Mutating a minibinder against an OmpR/PhoB-type domain-containing protein

The target is an OmpR/PhoB-type domain-containing protein, or possibly one domain of it: MPEIKLYGYMLYDTLEYRISTRTLINIKNGKIKRLGETKARLFNYLLEHAEAKYIADETLYQQVFENNGLRCSKSYLWAMIRQIHAAFLSVGYDRAPLKRYEGKGYVIDQDSIKKFYVMETANLTDIT

The starting design is a 64-residue minibinder: MTLKFVKKSNGKTRYVFEAPKKDEEEALEEIAEMLINLGFDEYSALVKNKGDTVIIDIIAKKFQ

Backbone model:
């Protein structure tokens, strides 16, 4: 029957993040910013685990960077997070919906995100 | 799952449902079948986690 596809996320109710193209789109002003591959992998991981209490730095080192052939230090992770925040600034928001958690890791602000599914109903019997 | 709100406006109908979080995928499938049976051609869903429940906000359109 109909297929349900996770298209991306609505952030702050007006900012669309498209997973497949790694693109932030501000629907109100039309500003667009594409994330680099590594930053998108980091942001996607955080979004996919938004329900966790937090995601530890060490988990991010392993799952986002080292498993993808990249060295990661605390300062490199911090730089990537800062660059994600800068991407949001470029589309009209002062920061991404994530926070440092008690010096240990990062957490997504779940109140700022909604999963965005798109579906077209296939109607093979309604040919005009 | 529980229908919380419905509003028809300018060729679009908005539905808001609430469901247990564990049932999110099943609820989305049931909603899709309902919308097909009601003759909608397209819909989108925004899903927000709210503790042990999810809020599913639907915009459905008759298309073409």

The site centres on a target strand running through K114, K115, F116, Y117 and M119. The binder's third strand pairs with it through backbone hydrogen bonds, while its first helix lies against target P2, I4 and Y117, and binder K21 forms a salt bridge with target E51. All structures and outcomes here are computed predictions, plausible but untested by experiment. Each variant mutates the working design, the best binder so far, and is compared with it.

1. What does E24→D/E29→S do in the first helix? The variant ranks worse. Binder E24 starts with a salt bridge to target K115 and a hydrogen bond to target Y117, while E29 only grazes target I4. Afterwards the binder cannot be placed reliably. The shorter aspartate may fail to reach its partners, though either mutation could be responsible.

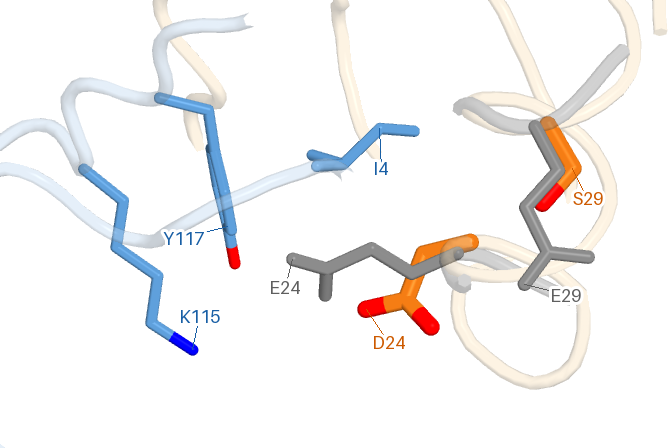
E24→D/E29→S near target I4, K115 and Y117, with old side chains in gray, new ones in orange and target residues in blue. The close-ups each come from a single predicted structure, whose polar contacts are dashed; the discussion ignores those that don't recur across predictions.

2. How does E24→N/D41→Y fare? It underperforms in silico, with no dependable binding pose. Asparagine lacks the charge that E24 offers target K115, and tyrosine adds bulk in the third strand where D41 only brushes target T121. Both variants at position 24 suggest that glutamate matters, but neither isolates it.

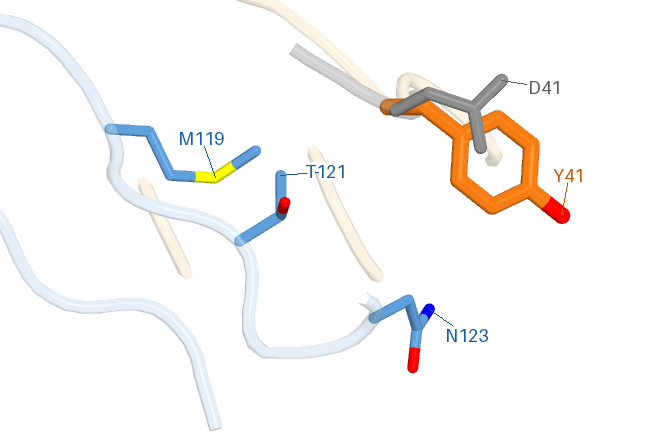
D41→Y beside target M119, T121 and N123.

3. Does E25→S, one step along the helix, make a difference? The ranking is about the same, so E25 stays. Neither glutamate nor serine keeps a lasting contact with the target, which probably leaves little to gain or lose in this exchange.

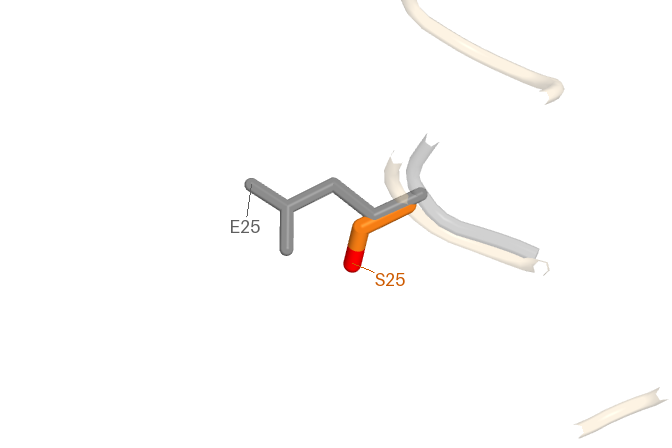
E25→S, with no target residue near enough to draw.

4. What happens with A45→W in the third strand? The predicted effect is negative. Alanine's backbone hydrogen-bonds to that of target Y117, whereas the tryptophan variant has no convincing docked arrangement. Its large double ring may be hard to fit beside the paired strands.

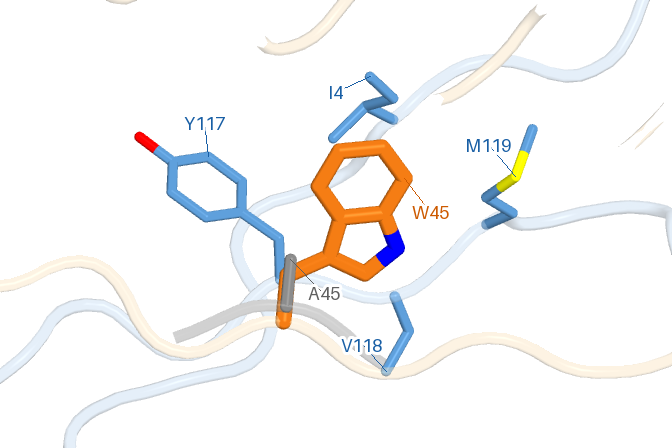
A45→W among target I4, Y117, V118 and M119.

5. And V47→D, farther along that strand? Computed binding goes down, and the starting sequence remains the working design. Valine pairs with the backbone of target K115 and rests against target Y117; with aspartate, the binder's placement becomes uncertain. A likely cause is the cost of stripping water from a charge where a nonpolar group used to meet the ring.

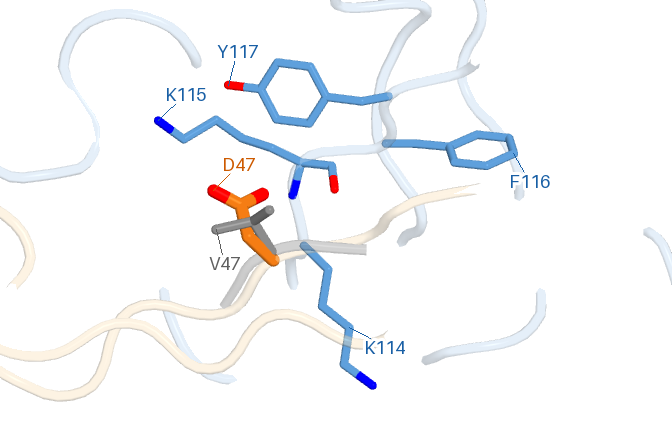
V47→D overlaid on the earlier design's pose, with target K114, K115, F116 and Y117.

6. What comes of E29→Q/I36→T in the first helix? This variant is far superior by the score and becomes the working design. Q29 hydrogen-bonds to the backbone of target P2, where E29 merely skimmed target I4. Meanwhile, T36 gives up most of isoleucine's contact with P2. Glutamine's amide can donate a hydrogen bond, as a charged glutamate cannot, which may explain the gain, but the credit belongs to the pair.

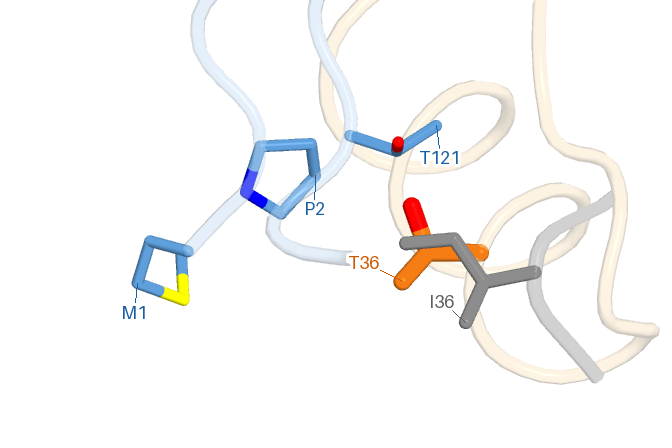
I36→T near target M1, P2 and T121.

7. How does the third strand respond to Y43→I? The variant ranks far better, and I43 is carried forward. Both residues pair with the backbone of target M119 and pack against that residue, while binder L46 loses touch with target M10. These contacts do not explain the gain; perhaps a smaller aliphatic side chain fits more comfortably against methionine.

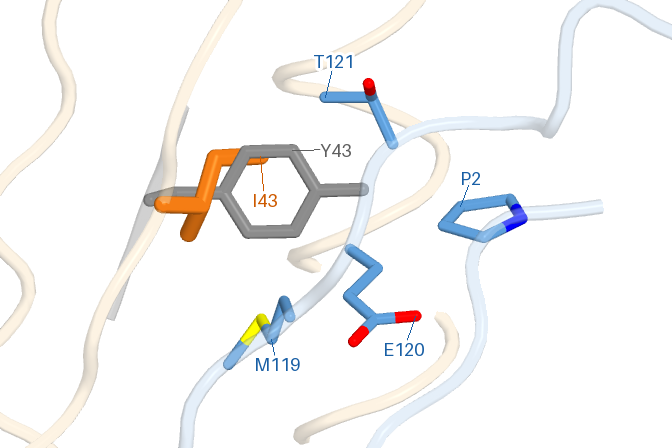
Y43→I with target P2, M119, E120 and T121.

8. What about S44→T next door? It is inferior by the score, so serine stays. In the working design, S44 only lightly touches target F116 and Y117, whereas threonine, with its extra methyl group, packs against F116. The added contact brings no predicted benefit, and the reason for the decline is unclear.

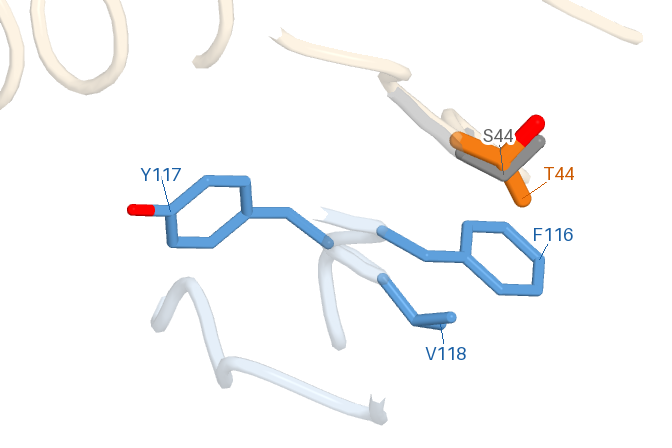
S44→T alongside target F116, Y117 and V118.

9. Where does A45→S lead? Computed binding drops sharply. The backbone bond to target Y117 survives, while elsewhere binder F63 gains contact with target L124 and binder L28 leaves target I4. One plausible reading is that serine's hydroxyl is poorly suited to these largely nonpolar surroundings.

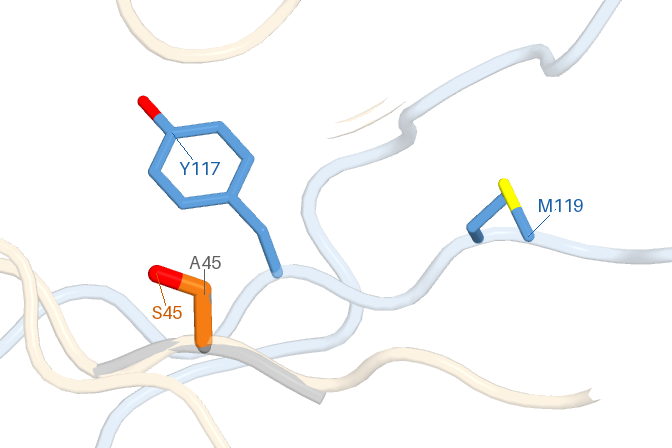
A45→S next to target Y117 and M119.

10. Does moving a side-chain branch with I43→L matter? The predicted effect is about neutral, and I43 is retained. Leucine preserves both the backbone pairing and the packing with target M119, although binder L28 loses target I4. Either aliphatic shape appears to suit this position.

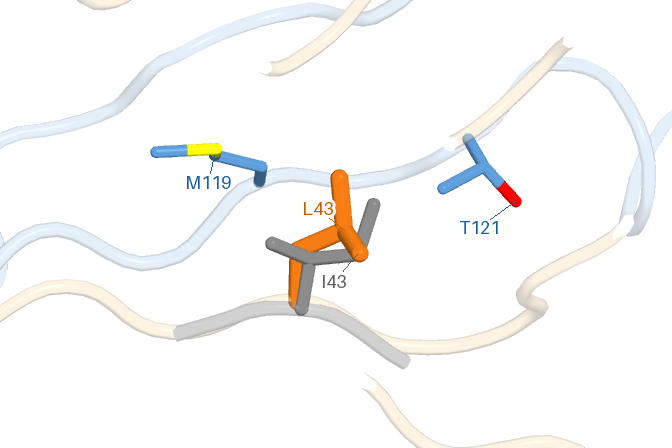
I43→L beside target M119 and T121.

11. What does A45→F bring? It ranks about level with the working design, which keeps alanine. Phenylalanine maintains the backbone bond to target Y117 and adds packing against target I4 and Y117, while binder L28 loses I4, so the changes may offset each other. A nonpolar ring can evidently fit here. Tryptophan is larger, and was also tried in an earlier design.

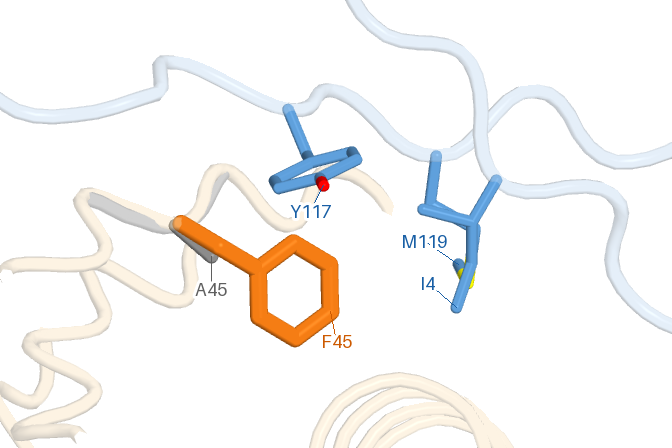
A45→F among target I4, Y117 and M119.

12. How does L46→W play out at the next strand position? It underperforms badly in silico. Leucine sits against target K114 and F116; tryptophan keeps F116 but trades K114 for target M10 and K115. The bulky ring may strain the fit between the strands. Binder L28 also loses target I4, but that happens in neutral variants too.

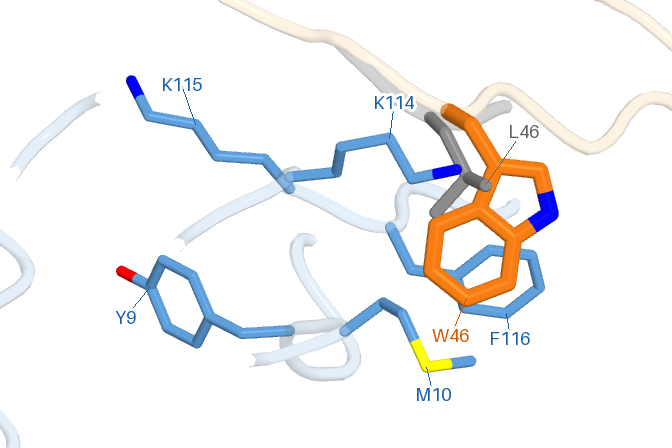
L46→W with target Y9, M10, K114, K115 and F116.

13. What is the effect of A45→R/K48→R? The variant ranks far worse. Beforehand, binder A45 pairs with target Y117 and binder K48 leans on target K114; afterwards no trustworthy complex emerges. A long, charged side chain at 45 probably suits its nonpolar neighbours poorly, though a contribution from R48 cannot be excluded.

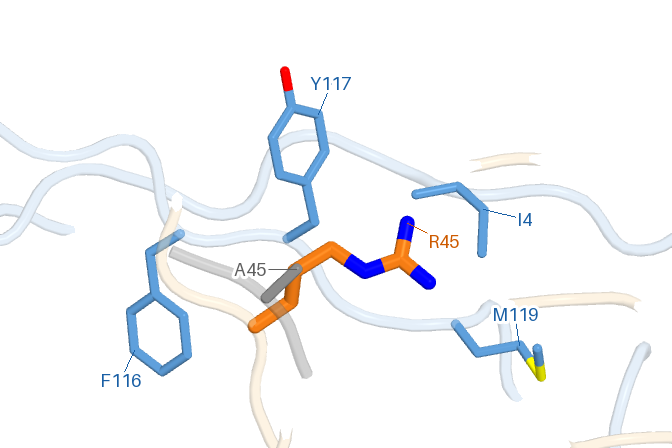
A45→R near target I4, F116, Y117 and M119.

14. Back on the first helix, what does E25→M do? It outperforms the working design in silico and is kept. Where glutamate had no stable contact, methionine settles against target I4 and Y117, as binder L28 relinquishes I4. Its long, flexible, nonpolar side chain seems to cover a patch that neither charged glutamate nor short serine can use.

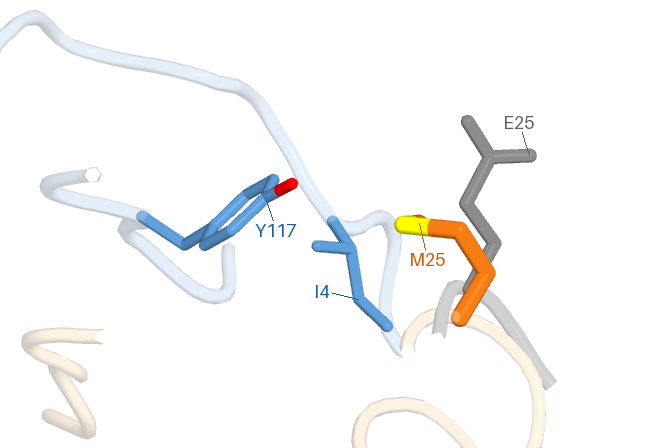
E25→M beside target I4 and Y117.

15. Do the loop mutations K22→P/D52→E shift anything? Computed binding is essentially unchanged, and neither is adopted. Proline restricts the backbone and glutamate lengthens an acidic side chain, but neither position engages the target consistently, before or after.

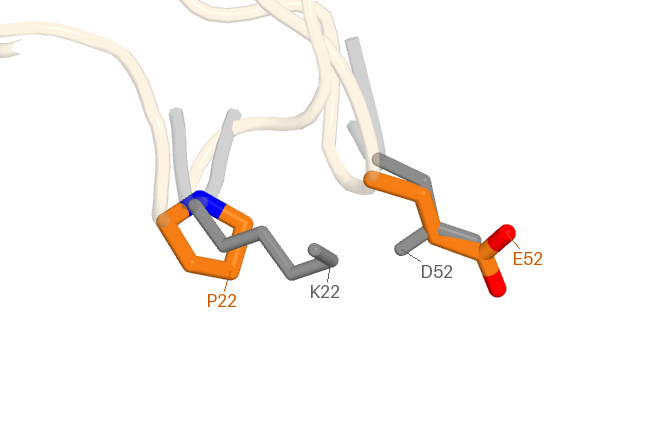
K22→P/D52→E, with no target residue close enough to show.

16. How does V16→I in the second strand compare? It is roughly equal by the score, so valine remains. Neither residue has a persistent target contact, and the binder appears to accommodate the extra carbon.

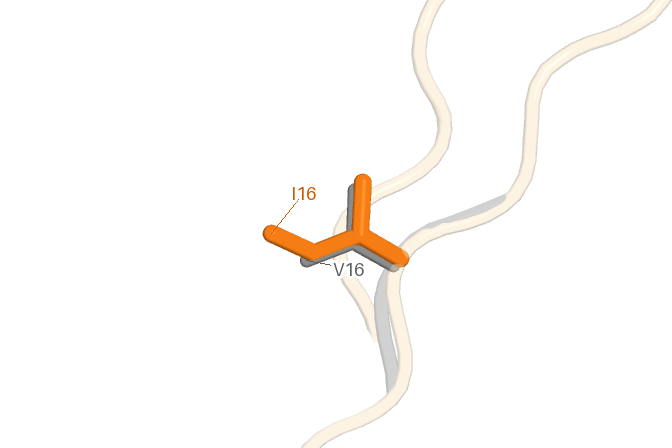
V16→I, with no target residue within drawing range.

17. What follows from K22→P/E33→N? The ranking hardly moves, and the working design stands. Loop position 22 still makes no steady contact. On the first helix, E33 rests against target P2, whereas the shorter asparagine only grazes target M1 and P2, suggesting that this packing contributes little.

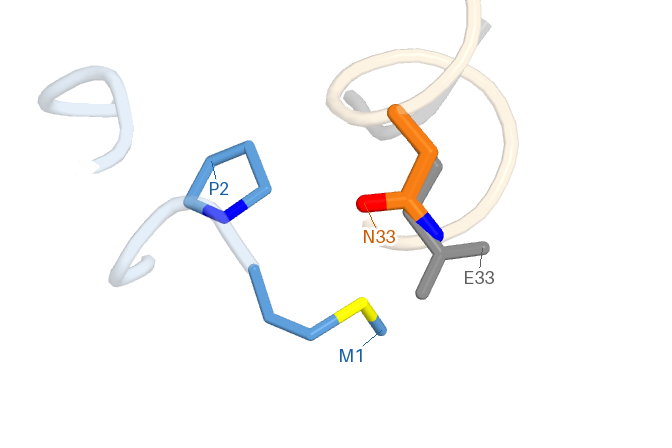
E33→N near target M1 and P2.

The best design overall carries E25→M/E29→Q/I36→T/Y43→I and ranks far better than the start in silico: MTLKFVKKSNGKTRYVFEAPKKDEMEALQEIAEMLTNLGFDEISALVKNKGDTVIIDIIAKKFQ

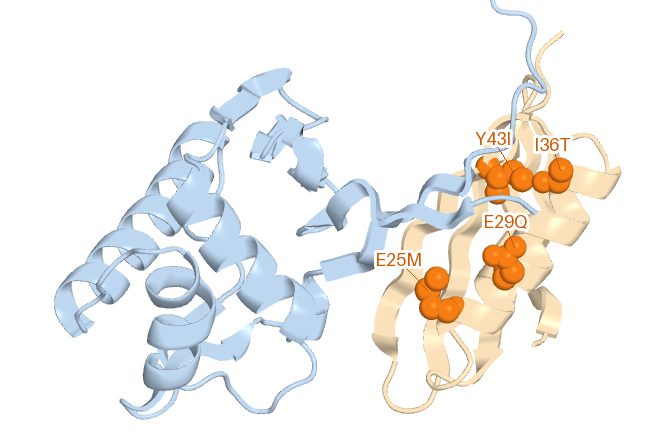
The whole final complex, with the target in pale blue, the binder in pale orange and side chains that differ from the start as orange spheres.

The predictions favor a binder that pairs a strand with the target's, using the backbones of binder positions 43, 45 and 47 against target M119, Y117 and K115. Along that strand, they prefer isoleucine or leucine to tyrosine at 43, and accept alanine or phenylalanine at 45. Binder V47 supplies nonpolar packing against target Y117, and binder L46 lies against target K114 and F116.

On the helix, the favored arrangement puts methionine at 25 over target I4 and Y117. It includes Q29 and T36, tested only together: in the final model, the glutamine hydrogen-bonds to the backbone of target P2 and the threonine meets target T121. Binder E24 appears worth keeping for its links to target K115 and Y117. Binder K21, L28 and A32 also contact the target, but no variant tests them.

The predictions argue against aspartate at 47, serine and probably arginine at 45, tryptophan at 45 or 46, and threonine at 44. Extra contact alone is no guarantee of better computed binding: the favored side chains are those whose size and polarity suit the surface around the paired strands.